Student: The target is a transglycosylase SLT domain-containing protein from Dothideomycetes.

Target sequence: MLFPIMLSLLSLSAHAIASPLKRSTICAADIVRVDPSTASCDSAPAAGECRTADQAAPYIAISYINYGIQSFGEQAALLALMLYESGDFKYAINHYPGVPGQGTRNMQSPAYNLQYAEFLAKVCTNCGITPAEVQSAQAQGPAAVLALVNTDEWSFGSAAWFLVTQCSPTVRQGLSAGTQAGWAAYLACIGTEANEQRNQLWSAAIALGQW

Starting minibinder sequence: MKYLLEIITSDGRKLPFTLLSDFLATLYKNRGDENFKTVEIIFNEDAPDVEDSYDLVMALMKAYGMTFKAKFVKQ

Predicted structure:
Amino acid sequence: MLFPIMLSLLSLSAHAIASPLKRSTICAADIVRVDPSTASCDSAPAAGECRTADQAAPYIAISYINYGIQSFGEQAALLALMLYESGDFKYAINHYPGVPGQGTRNMQSPAYNLQYAEFLAKVCTNCGITPAEVQSAQAQGPAAVLALVNTDEWSFGSAAWFLVTQCSPTVRQGLSAGTQAGWAAYLACIGTEANEQRNQLWSAAIALGQW
Amino acid sequence: MKYLLEIITSDGRKLPFTLLSDFLATLYKNRGDENFKTVEIIFNEDAPDVEDSYDLVMALMKAYGMTFKAKFVKQ
């Protein structure tokens, strides 16, 4: 009795099953498990900026596909970063201290939002952002540039864009490993450092183990 | 091999998917294509977390102005 149970439960169920059908894509339920406050925008201070997990999930999933963010560890870290920077998806614009042109769900700097807008205009002919619109927005100022990239489709994509274009392969490998050192190296890449709230969100996301 | 879901486009193509990410990528690539605007989607009822997959697909298709009829079948 003890011998068959110990052998069959641990060794065969993990290895003998061929590639089972898996969702393997982040969904709203995963986001709510990481951060329950994302279930609702009912009391949001900036109602127009707030998104629920249901509203955010498709754009987050598409961003991971578009930028080749395949590992769970990278996806969990990007989710945790966006939750922290956006105040649980309540904000898309930096209101405190209110830097003009700082925004998106990773609170990207105005200079990086210009680079992001230029990237989208160059690589995506049917994304609704043209080089002429980027030039016009740049002439108006950084808040106008932010407005181009702050629609849900692009606002939830800028964190993945930043990871792929601005961080090293070593940072991405460290995130894929799911280690605290990898998390810290990613935070250093984006110009910040770990704190208790950032670590709590990252730990909650990593603890899911998979989507 | 079983599939996670199958799309039947308006021009009659049947496209099975074993990964939700491949299906979402296909929707993204075709979000301007008339043949993908109104489709049928057959979900494998036995796939893990099928309701979460349905909710994600519905949210994405709504965001792209697409509509679908859903069927849930055992395989």

All structures and effects on binding here are computed by a model, not measured.

How does the first candidate, Leu19Phe + Leu24Ser, compare with the starting design?

Tutor: It is predicted to be strongly deleterious. Binder Leu19 only grazes target Lys22 and Ser24, while Leu24, in helix 1, rests against target Ile65. The candidate has no reliable placement. Serine may remove a useful hydrophobic contact, but either substitution could be responsible.

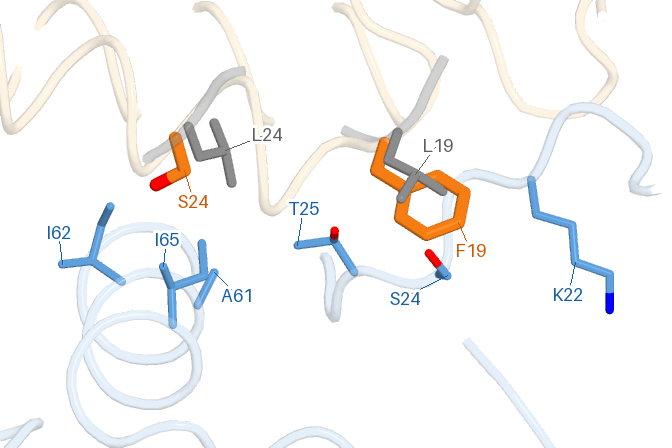
Leu19Phe + Leu24Ser on the earlier pose near target Lys22, Ser24 and Ile65, with old side chains gray, new ones orange and target residues blue. In every panel, a dashed line is a polar contact in that particular model; the text goes by what most predictions agree on, which may be fewer bonds.

Student: What about Lys2Met?

Tutor: Predicted affinity is far lower. The binder's loop residue Lys2 merely brushes target Leu21, yet with methionine the binding mode becomes uncertain. So slight a contact does not explain the loss.

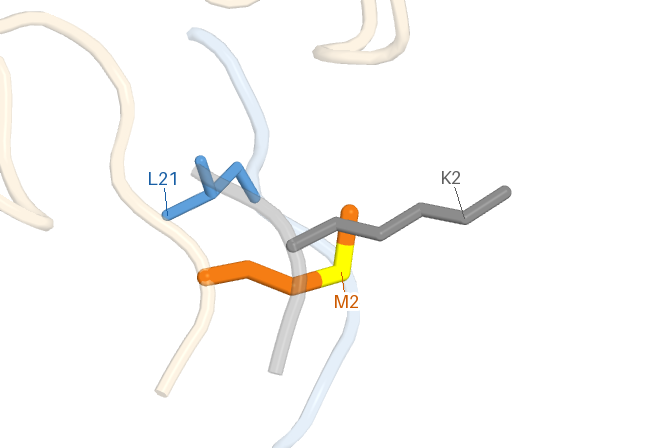
Lys2Met beside target Leu21.

Student: And Tyr3His + Ala59Glu?

Tutor: The pair is predicted to be severely damaging. Binder Tyr3 skims target Leu21, and Ala59, in helix 2, sits against target Pro58. No dependable complex emerges. A long, charged glutamate may fit poorly against the proline ring, though its effect is not isolated.

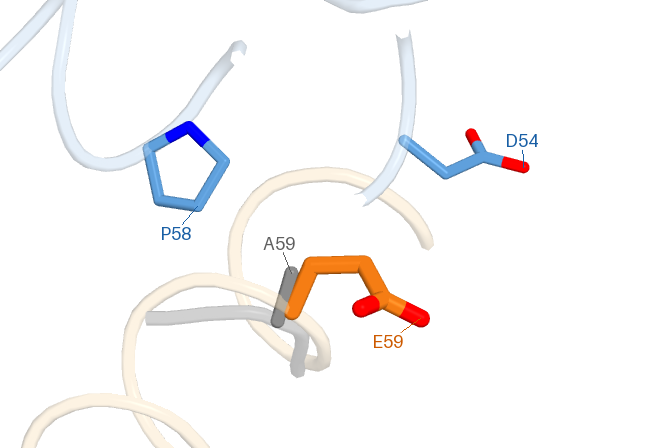
Ala59Glu overlaid on the earlier pose, near target Asp54 and Pro58.

Student: How does Ser21Phe + Leu24Phe fare?

Tutor: It has much lower predicted affinity. Both original helix 1 residues lie against target Ile65. Two aromatic rings might crowd that spot, but the candidate cannot be placed well enough to tell.

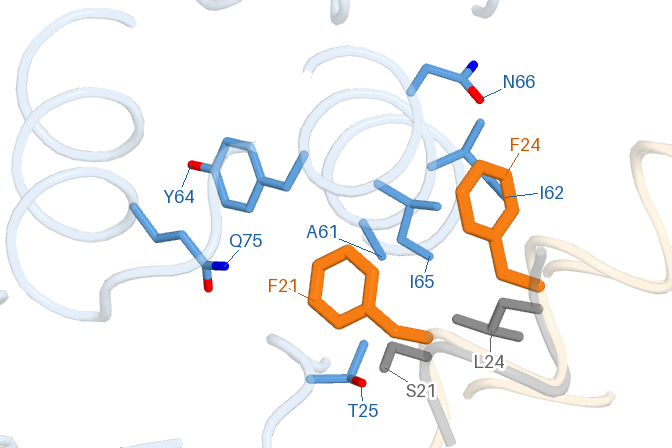
Ser21Phe + Leu24Phe on the earlier pose, near target Thr25, Ile62 and Ile65.

Student: What does Ala59Tyr do?

Tutor: It is predicted to be highly deleterious. Alanine's methyl group meets target Pro58, whereas tyrosine leaves no trustworthy arrangement. As the only substitution, it suggests there is little room here.

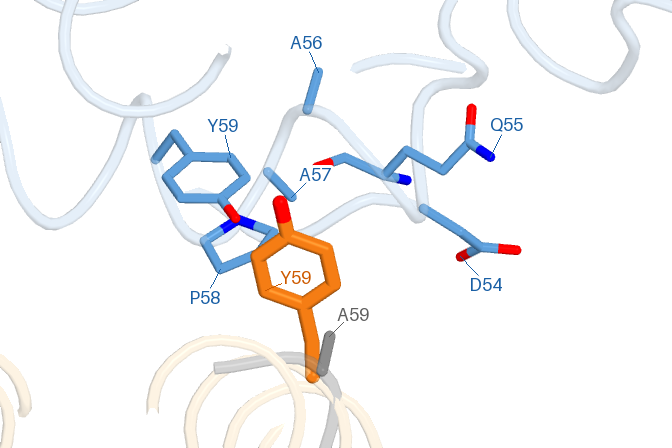
Ala59Tyr on the earlier pose, beside the target stretch from Asp54 to Tyr59.

Student: And Leu4Ala + Ala59Gly?

Tutor: Predicted affinity is lower, though the drop is less severe. In the binder's first strand, Leu4 lightly contacts target Leu21 and Lys22, and alanine keeps only the touch on Leu21. Gly59 scarcely reaches target Pro58. Lost packing and glycine's tendency to loosen helices may both contribute.

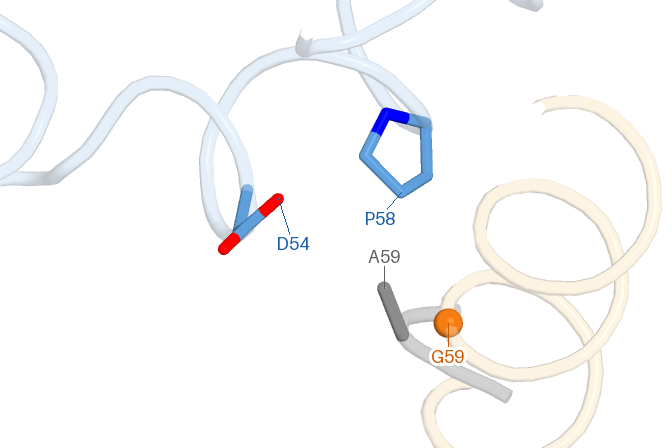
Ala59Gly near target Asp54 and Pro58.

Student: What happens with Thr18Trp + Arg31Met?

Tutor: Together they are predicted to be very damaging. Both binder loop residues make marginal contacts, Thr18 with target Leu21 and Lys22, and Arg31 with target Asn126, Cys127 and Glu153. The new interface is unresolved, so the cause is unclear. The starting design remains the incumbent.

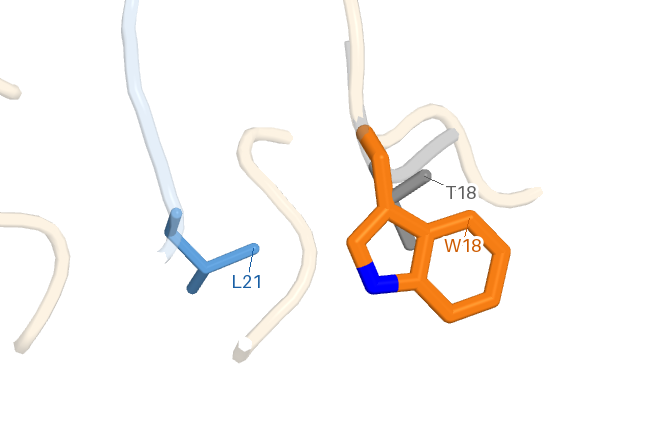
Thr18Trp on the earlier pose, beside target Leu21.

Student: How about Ser21Asp?

Tutor: This substitution is predicted to be beneficial, and the candidate becomes the incumbent. Like serine, binder Asp21 lies against target Ile65, but it adds a hydrogen bond to target Thr25. Its carboxylate reaches farther and is a good acceptor, which plausibly explains the gain.

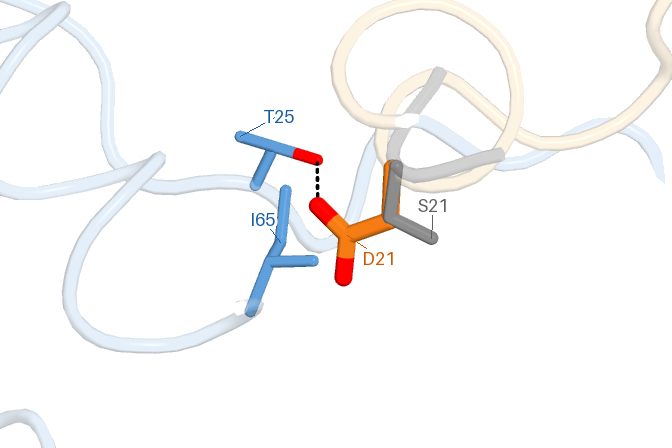
Ser21Asp with target Thr25 and Ile65.

Student: With Asp21 in place, what does Tyr28Lys do?

Tutor: Predicted affinity falls sharply. Tyr28, in binder helix 1, leans on target Ile62 and Asn66, and lysine yields no credible complex. A flexible, charged chain probably cannot replace the ring's broad surface against isoleucine.

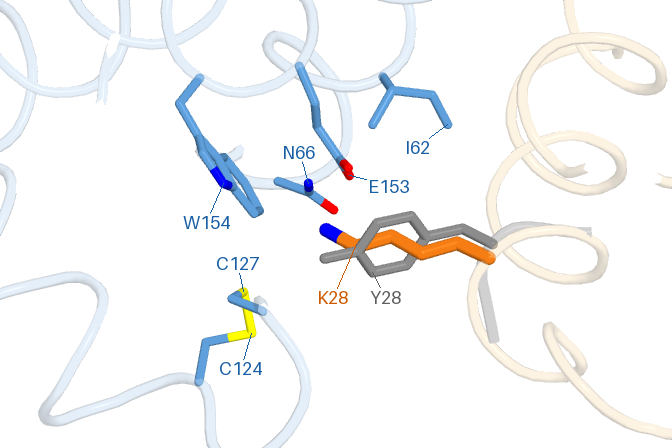
Tyr28Lys on the earlier pose, near target Ile62, Asn66 and Glu153.

Student: And Leu4His + Tyr64Lys?

Tutor: That candidate is predicted to be strongly deleterious. Binder Leu4 grazes target Leu21, and binder Tyr64 grazes target Ile62 and Glu153. The replacements have no reliable contacts to compare. Their greater polarity could disturb either the interface or the binder's fold.

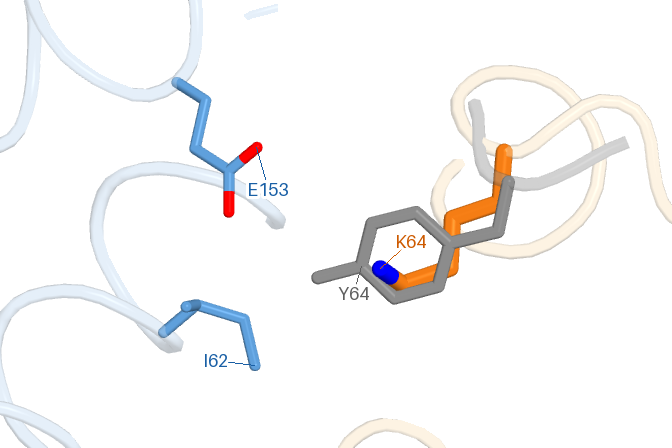
Tyr64Lys on the earlier pose, near target Ile62 and Glu153.

Student: What about Leu20Lys + Leu24Phe?

Tutor: Predicted affinity is far below the incumbent's. Binder Leu20 nestles against target Arg23 and Thr25, and Leu24 against target Ile65. The new placement is uncertain, but lysine might repel the arginine, and phenylalanine might fit poorly against the isoleucine.

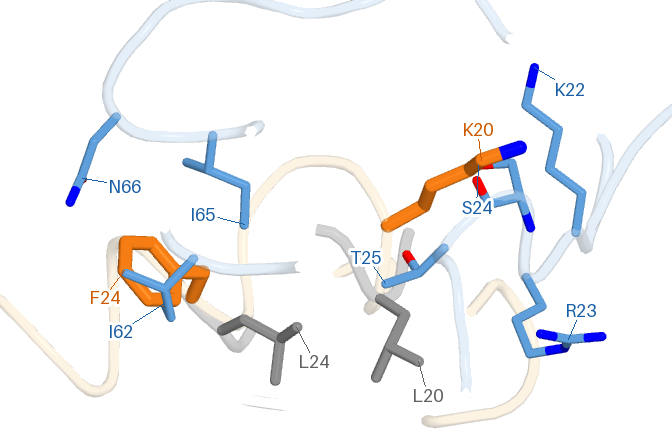
Leu20Lys + Leu24Phe on the earlier pose, near target Arg23, Thr25 and Ile65.

Student: How does Leu56Ala + Tyr64Leu compare?

Tutor: It is predicted to be severely damaging. Leu56, in binder helix 2, covers target Cys27, Ala57 and Pro58, whereas alanine just reaches Cys27. Leu64 loses tyrosine's light contacts. The binder shifts: its Tyr28 trades target Asn66 for packing and a hydrogen bond with Glu153, and its Asp52 leaves target Cys27. Uncovering the nonpolar patch is a likely cost, though the substitutions are not separated.

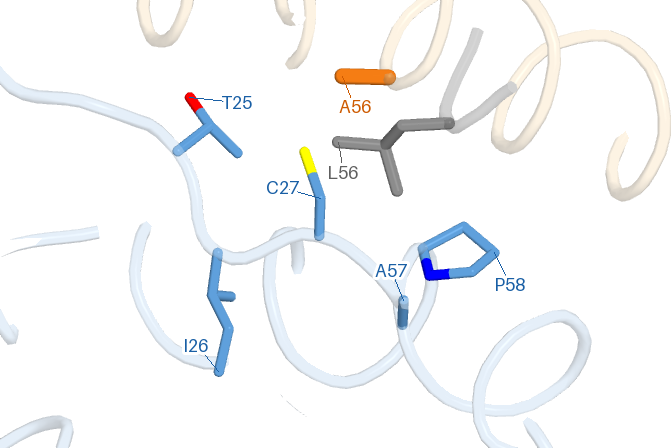
Leu56Ala with target Cys27, Ala57 and Pro58.

Student: And Asn44Asp?

Tutor: It is predicted to be advantageous and is carried forward. Asn44, in binder strand 3, brushes target Leu21, while aspartate has no lasting target contact. Elsewhere, binder Tyr28 and Tyr64 gain hydrogen bonds to target Glu153, with Tyr64 also settling against it, and binder Arg31 loses a salt bridge to that glutamate. The benefit therefore seems indirect.

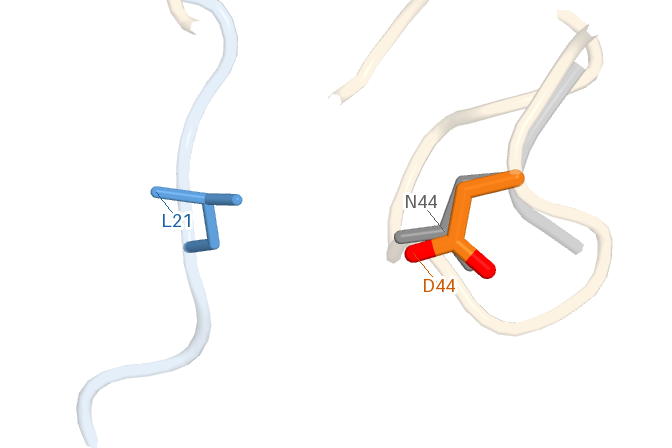
Asn44Asp near target Leu21.

Student: What comes of Asp49Pro + Ala59Leu?

Tutor: Much lower predicted affinity. The binder's loop residue Asp49 forms a salt bridge with target Arg23, which proline cannot do, and leucine may be too large against target Pro58. Without a dependable complex, both remain inferences.

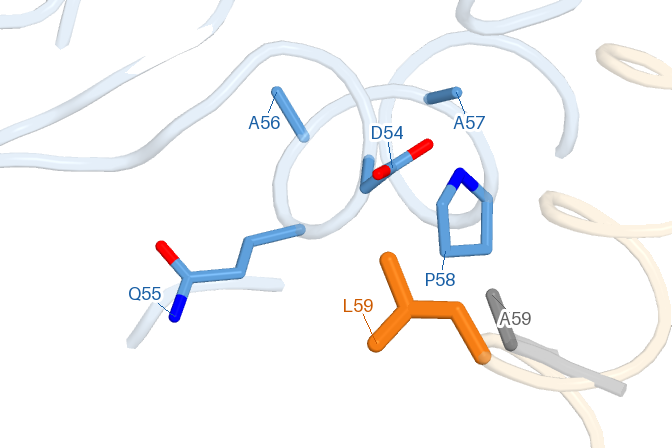
Ala59Leu on the earlier pose, near target Asp54, Ala57 and Pro58.

Student: How about Phe23Ala?

Tutor: Predicted affinity is higher, making this the incumbent. Neither side chain at this helix 1 position steadily contacts the target, and binder Asp52 loses a salt bridge to target Arg23. The contacts do not account for the gain.

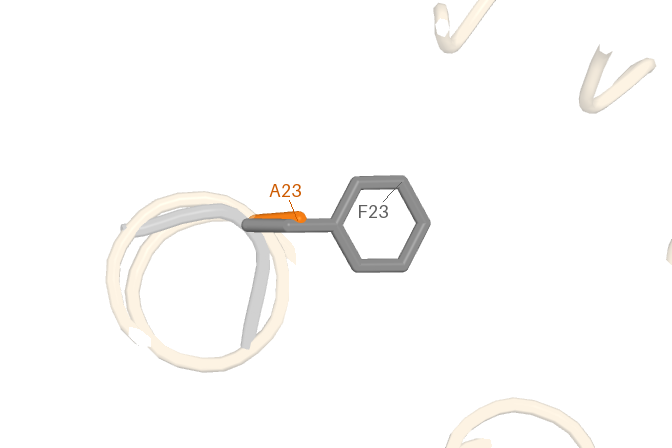
Phe23Ala with the old binder laid onto the new pose and no target residue close enough to draw.

Student: And Leu19Glu + Phe68Ala?

Tutor: The pair is predicted to be beneficial, and both are kept. In the incumbent, Leu19 has no stable target contact, while Glu19 lightly touches target Lys22. Binder position 68, in strand 4, stays off the interface, and binder Asp52 regains its salt bridge with target Arg23. Negative charge may suit this basic loop, but neither substitution can be credited alone.

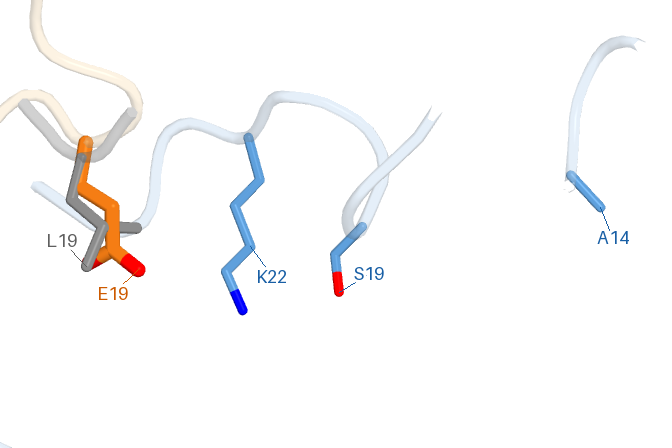
Leu19Glu near target Ala14, Ser19 and Lys22.

Student: What does Thr38His do?

Tutor: It is predicted to be neutral, so the incumbent keeps Thr38. Neither residue at this strand 3 position makes persistent contact with the target, consistent with little change.

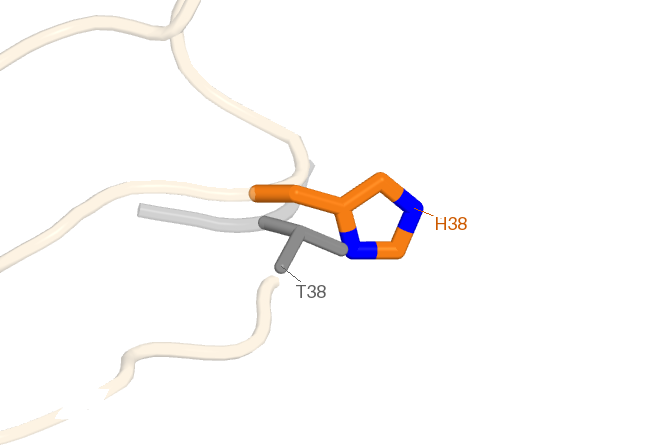
Thr38His, with no target residue close enough to draw.

Student: And Lys29Asn + Asp55Lys?

Tutor: This candidate is predicted to be advantageous and replaces the incumbent. Binder position 29 has no steady target partner before or after. Asp55, in helix 2, has none either, but Lys55 forms a salt bridge with target Asp54. Swapping a like charge for an opposite one is a plausible reason, although Lys29Asn may contribute.

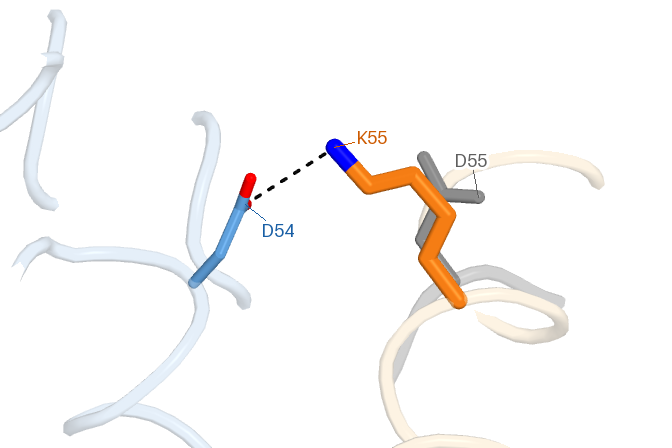
Asp55Lys with target Asp54.

Student: Which design is best overall?

Tutor: That last candidate, with predicted affinity far higher than the starting design's. It carries Leu19Glu + Ser21Asp + Phe23Ala + Lys29Asn + Asn44Asp + Asp55Lys + Phe68Ala.

Final sequence: MKYLLEIITSDGRKLPFTELDDALATLYNNRGDENFKTVEIIFDEDAPDVEDSYKLVMALMKAYGMTAKAKFVKQ

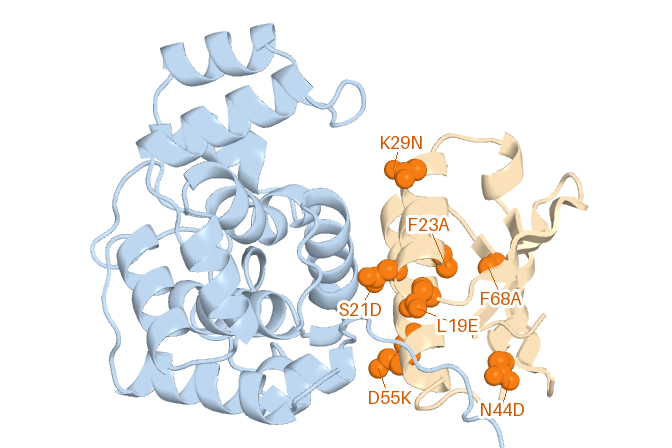
The whole final complex, with the target pale blue, the binder pale orange and side chains that differ from the start as orange spheres.

Student: What does this target want from a binder?

Tutor: The predictions favor two helices presenting well-fitted hydrophobic side chains. On the first, binder Leu20 meets target Arg23 and Thr25, Leu24 meets target Ile65, and Tyr28 meets target Ile62. On the second, Leu56 covers target Cys27, Ala57 and Pro58, while binder Ala59, Leu60 and Ala63 meet target Pro58, Ile62 and Tyr59, respectively.

Around that core they favor matched polar partners: binder Asp21 hydrogen bonding to target Thr25, binder Tyr28 and Tyr64 hydrogen bonding to target Glu153, acidic residues at binder positions 49 and 52 for target Arg23, and lysine at 55 for target Asp54.

They disfavor lysine in place of binder Tyr28, bulk at Ala59 and, for unclear reasons, methionine at Lys2. Paired substitutions also argue, less directly, against glycine at 59 and against replacing binder Leu20, Leu24, Asp49 or Leu56.